User: The target is a Solanaceae tubulin-folding cofactor D-like protein, possibly one domain of it: MEAQTAVFCSSDLEALSTKLKRSKDFLKLYAGITKLGDISSMSEPISIQAFSHLLTLLTHRYPKIRKVSAEQVYIVLLQNDTLVPRDKLEKALEIISETCWEGDVKEAKGKRLELCAMCNLDVDTYQMVRSGAELTCRL

The starting antibody Fv is: VH: DVHLQESGPGLVKPSQSLSLTCYVTGYSIEMFLRKTWIRQFPGNKLEWMGYISLTGSKNYNPSLKNRISITRDTSKNQFFLKLNSVTAEDTASYYCAALVMLPGRLKDYWGQGTTLTVSS VL: QIVLTQSPAIMSASPGEKVTLTCSASSTLKNNKFYWYQQKPGSSPKLWIYSTSNLASGVPARFSGSGSGTSYSLTISSLEAEDGASYFCHQRNNGPYTFGGGTKLEIK

Where do they meet?

Model: Numbering is sequential along each chain, and every binding outcome here is deduced from computed structures, with no measurement behind it. The site is mostly helical, with the target's Y74, L78 and L93 beside its acidic E71, E90, E94 and E98. Each trial makes one substitution in the template, the best design so far.

User: What does light-chain K to Y at position 33 do?

Model: Predicted affinity holds about level, so the template stays. Lysine forms salt bridges with the target's E94 and E98, whereas tyrosine just rests against E98. Light-chain R92 gains a salt bridge to E98, which may compensate.

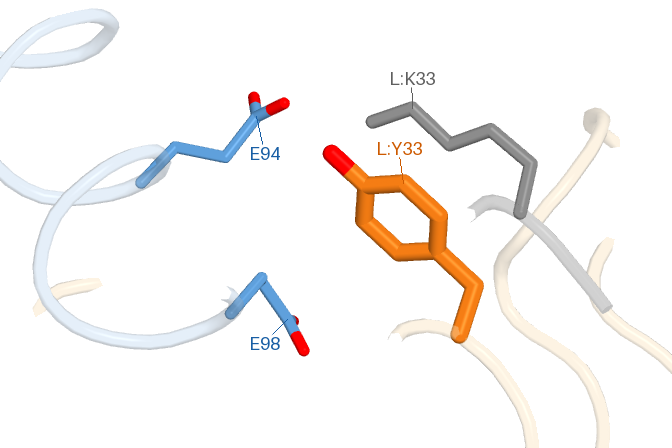
Light-chain K to Y at position 33 near target E94 and E98, with the old side chain gray, the new orange and target residues blue. Only one of the repeated predictions is pictured each time, with dashes for its possible hydrogen bonds; a bond that most other predictions lack is treated as absent in the text.

User: And heavy-chain L to V at position 106?

Model: The prediction is essentially unchanged, and leucine stays. It lies against the target's S97, while the shorter valine makes no lasting contact, so that touch seems to contribute little.

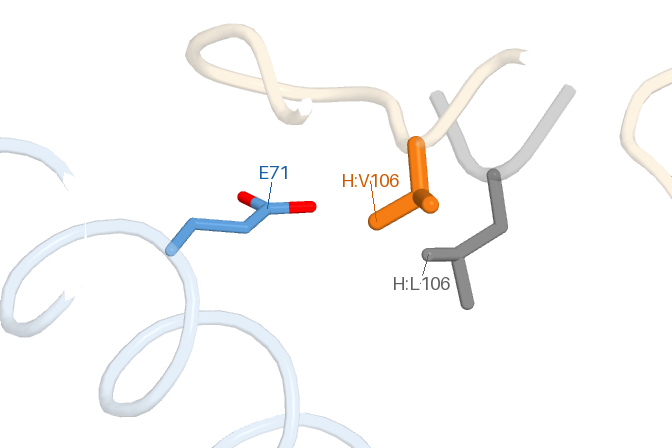
Heavy-chain L to V at position 106, superposed, with target E71.

User: How about heavy-chain L to V at position 54?

Model: Predicted affinity rises, and this becomes the template. In CDR-H2, leucine sits against the target's L93, whereas valine only grazes L78 and L93. The smaller residue may let its neighbors settle: heavy-chain M31 reaches target I75, heavy-chain L33 gains a backbone hydrogen bond to Y74, and heavy-chain R34 pairs with E90.

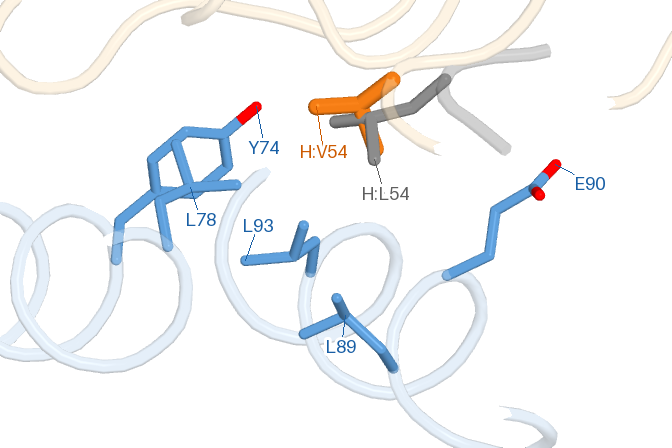
Heavy-chain L to V at position 54, with target Y74, L78, L89, E90 and L93.

User: What about heavy-chain Y to R at position 51?

Model: It comes out behind in the prediction and is dropped. Arginine turns a glancing contact with the target's E90 into a salt bridge, but heavy-chain S57 loses its hydrogen bond to E90 and light-chain Y50 leaves target C100. The charge pair may cost more than it adds.

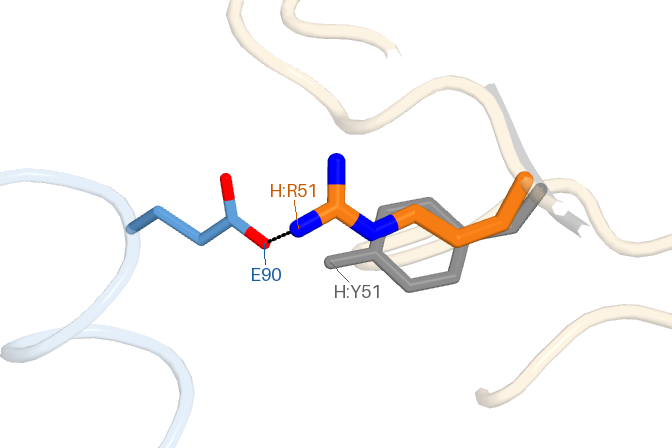
Heavy-chain Y to R at position 51, with target E90.

User: And heavy-chain V to G at position 100?

Model: Predicted affinity increases, so glycine joins the template. Valine only brushes the target's S97, and glycine brushes Y74 and S97. Removing the side chain plausibly gives CDR-H3 room, as heavy-chain M101 gains contact with Y74. Heavy-chain S53 and T55 also settle against target E90 and L89, respectively.

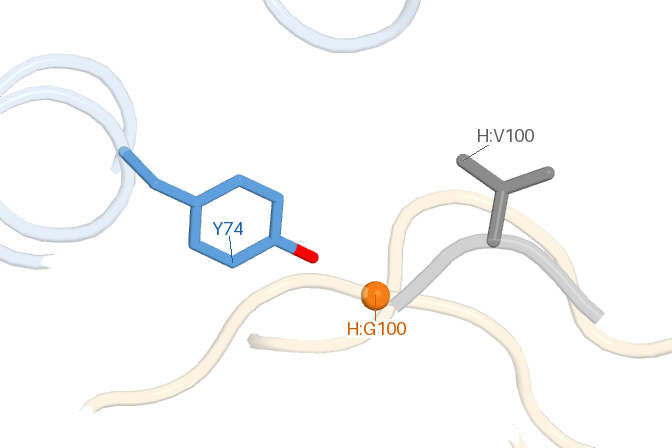
Heavy-chain V to G at position 100, superposed, with target Y74.

User: What happens with heavy-chain T to F at position 55?

Model: Predicted affinity falls sharply, and threonine stays. It touches the target's L89 and makes a backbone hydrogen bond with R86. Phenylalanine loses that bond and spreads across L78, L89, E90 and L93. Its bulk may displace neighbors, since heavy-chain L33 and S53 both lose their packing against E90.

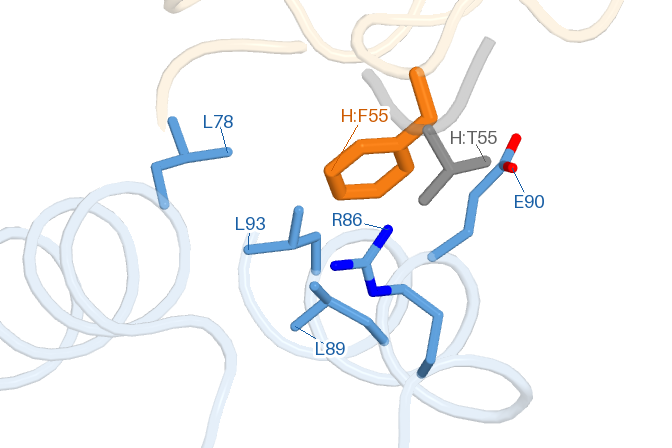
Heavy-chain T to F at position 55, with target L78, R86, L89, E90 and L93.

User: And heavy-chain S to N at position 57?

Model: This draws level in the prediction, leaving the template as it is. Both small polar side chains hydrogen-bond to the target's E90. Heavy-chain T55 adds a bond to E90, without evident benefit.

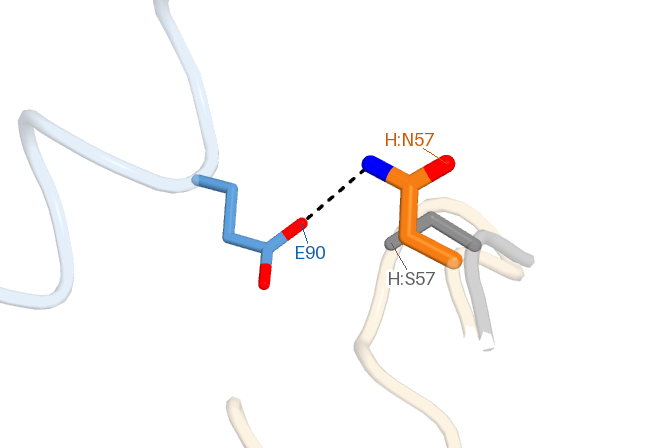
Heavy-chain S to N at position 57, with target E90.

User: How does heavy-chain M to E at position 101 fare?

Model: Predicted affinity decreases, so methionine remains. It nestles against the target's E71, Y74, I96 and S97, while glutamate merely skims Y74 and S97. A negative charge probably suits this partly hydrophobic, acid-flanked patch poorly.

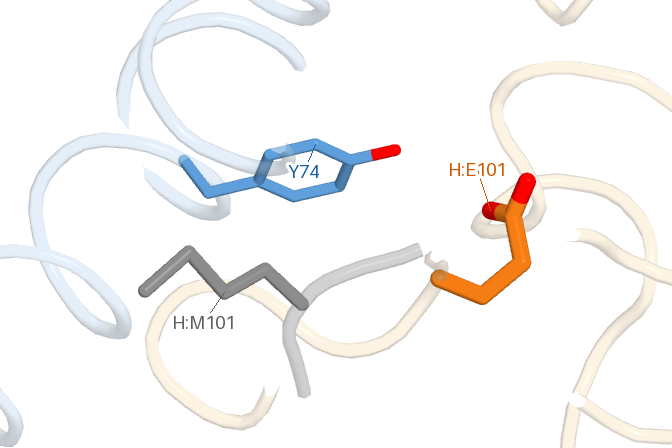
Heavy-chain M to E at position 101, superposed, with target Y74.

User: What about light-chain K to Y at position 33 on the current template?

Model: Again predicted affinity hardly moves, and lysine is retained. Tyrosine gives up salt bridges to the target's E94 and E98, but hydrogen-bonds to E94, still rests on E98 and removes a positive charge near target K91. Heavy-chain R34 picks up a salt bridge to E98, so the changes may cancel.

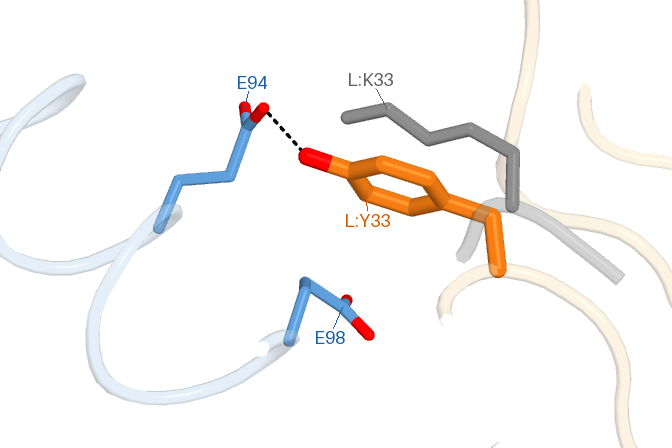
Light-chain K to Y at position 33, with target E94 and E98.

User: And heavy-chain M to S at position 31?

Model: Serine comes out behind in the prediction and is discarded. The backbone hydrogen bond to the target's Y74 survives, but methionine's hydrophobic contact with I75 and L78 disappears. Heavy-chain L33 and M101 also lose contacts with Y74, suggesting that the longer side chain steadies this area.

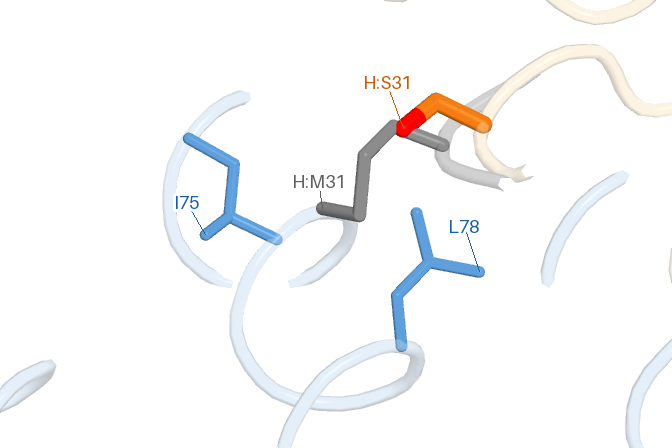
Heavy-chain M to S at position 31, with target I75 and L78.

User: What does heavy-chain M to I at position 101 do?

Model: Predicted affinity falls, and the template is unchanged. Methionine spans the target's E71, Y74, I96 and S97, but isoleucine only grazes Y74. Hydrophobicity alone seems insufficient without methionine's reach and flexibility.

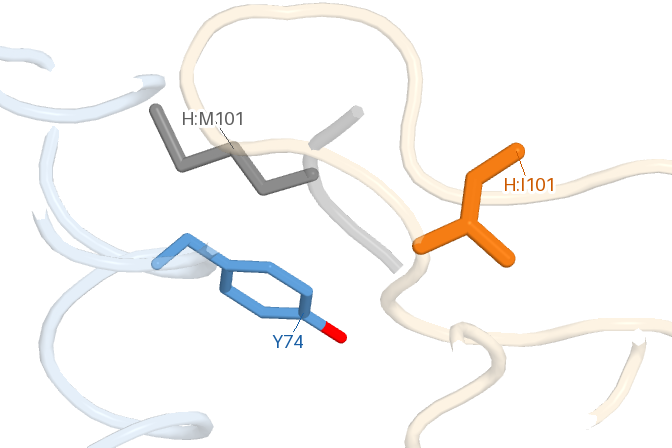
Heavy-chain M to I at position 101, superposed, with target Y74.

User: And heavy-chain M to P at position 101?

Model: Predicted affinity decreases, so proline is set aside. It keeps none of methionine's contacts, and heavy-chain K107 loses its hydrogen bond to the target's S97 backbone. The short ring probably cannot reach the patch and may constrain the loop.

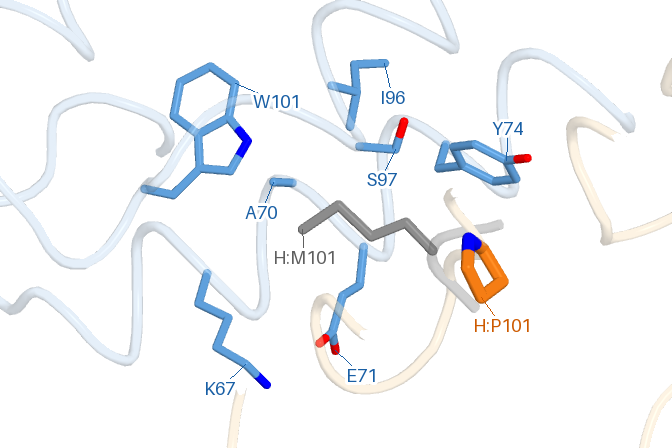
Heavy-chain M to P at position 101, with target residues including Y74, I96 and S97.

User: How about heavy-chain G to D at position 100?

Model: This comes out behind in the prediction, and glycine stays. Its light touch on the target's Y74 and S97 vanishes, and heavy-chain M101 loses E71, Y74 and I96. Since glycine also beats valine, a side chain here may hinder the placement of that methionine.

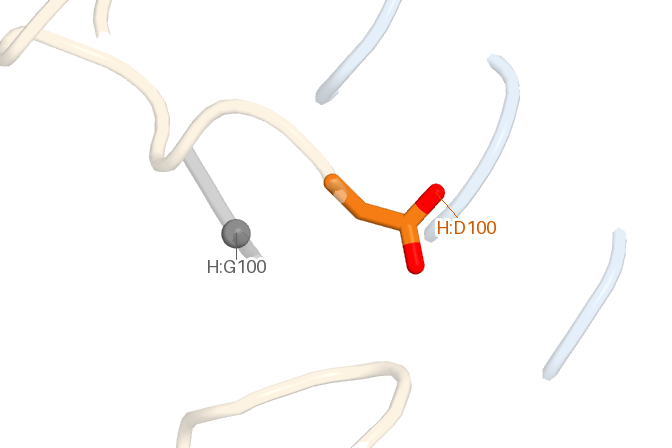
Heavy-chain G to D at position 100, superposed, with no target residue near enough to draw.

User: And heavy-chain P to G at position 103?

Model: Glycine comes out ahead in the prediction and is carried forward. Proline leans on the target's E71 and I75, while glycine makes a backbone hydrogen bond to E71. Unlike proline, it has an amide hydrogen to donate, and its flexibility may help heavy-chain M101 reach target A70. These gains apparently outweigh some lost contacts, including heavy-chain L102 against Y74.

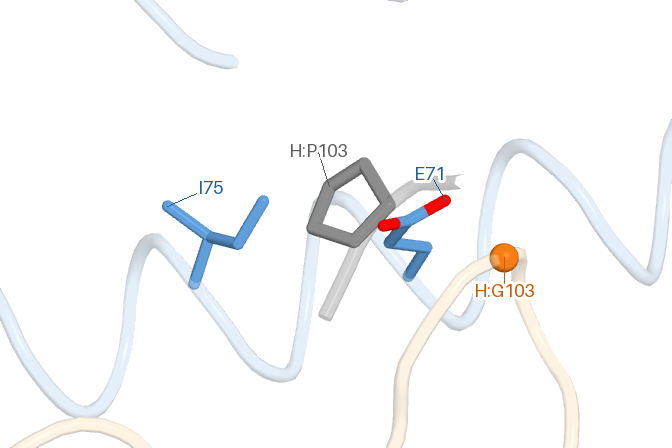
Heavy-chain P to G at position 103, with target E71 and I75.

User: What about heavy-chain T to D at position 55?

Model: Predicted affinity stays much the same, and so does the template. In this template, threonine hydrogen-bonds to the target's E90, whereas aspartate only skims R86. Heavy-chain S57 also loses its bond to E90, but heavy-chain R34 and Y51 engage that glutamate, perhaps making up the difference.

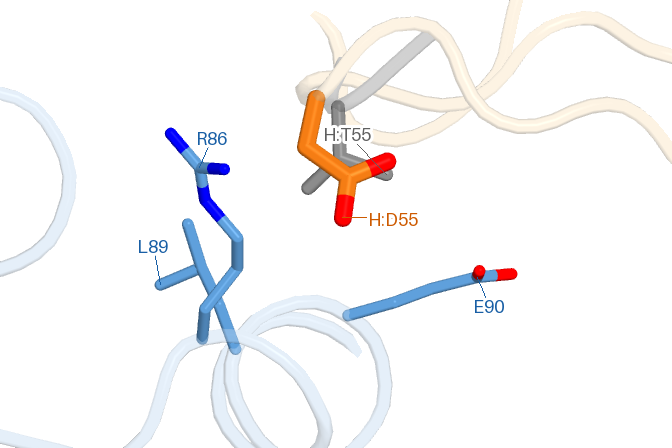
Heavy-chain T to D at position 55, with target R86, L89 and E90.

User: And heavy-chain M to I at position 101 on this template?

Model: Predicted affinity falls again, and methionine is kept. It covers the target's A70, Y74, I96 and S97, while isoleucine holds only Y74. The shorter, branched side chain still seems unable to span the patch.

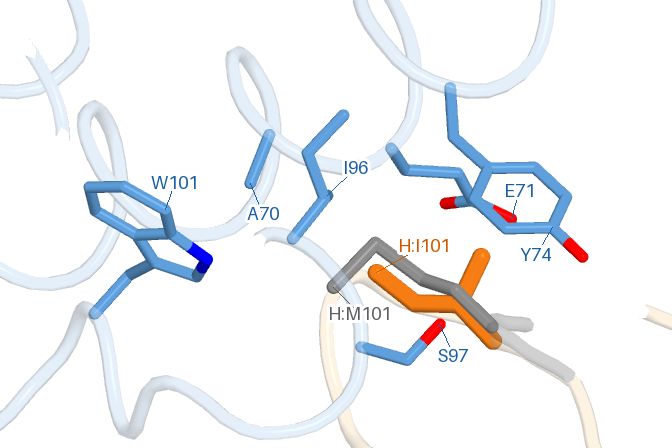
Heavy-chain M to I at position 101, with target residues including A70, Y74, I96 and S97.

User: Which design is best overall?

Model: It carries three heavy-chain substitutions: L to V at position 54, V to G at position 100 and P to G at position 103. It comes out far ahead of the start in the prediction, with a confidently modelled interface.

Its sequence is: VH: DVHLQESGPGLVKPSQSLSLTCYVTGYSIEMFLRKTWIRQFPGNKLEWMGYISVTGSKNYNPSLKNRISITRDTSKNQFFLKLNSVTAEDTASYYCAALGMLGGRLKDYWGQGTTLTVSS VL: QIVLTQSPAIMSASPGEKVTLTCSASSTLKNNKFYWYQQKPGSSPKLWIYSTSNLASGVPARFSGSGSGTSYSLTISSLEAEDGASYFCHQRNNGPYTFGGGTKLEIK

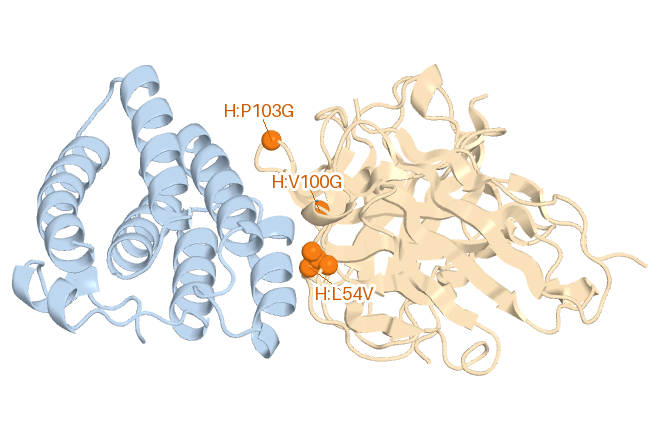
The final complex, with the target pale blue, the binder pale orange and the changed side chains as orange spheres.

User: What does this target want from a binder?

Model: The predictions favor long, flexible hydrophobic side chains at two places: heavy-chain M101 across the target's A70, Y74, I96 and S97, and heavy-chain M31 against L78. Nearby they favor small residues, with heavy-chain V54 beside L78, heavy-chain G100 apparently leaving room, and heavy-chain G103 and G104 offering backbone hydrogen bonds to E71.

The target's acids take polar or positive partners. E90 accepts hydrogen bonds from heavy-chain S53, T55 and S57, E94 pairs with heavy-chain R34 and light-chain K33, and E98 with light-chain R92. This network tolerates some exchange at heavy-chain 55 and 57 and light-chain 33.

In the heavy chain, the predictions argue against aromatic bulk at 55, arginine at 51, serine at 31, valine or aspartate at 100, and glutamate, isoleucine or proline at 101. Added contacts seem not to pay when they unsettle their neighbors.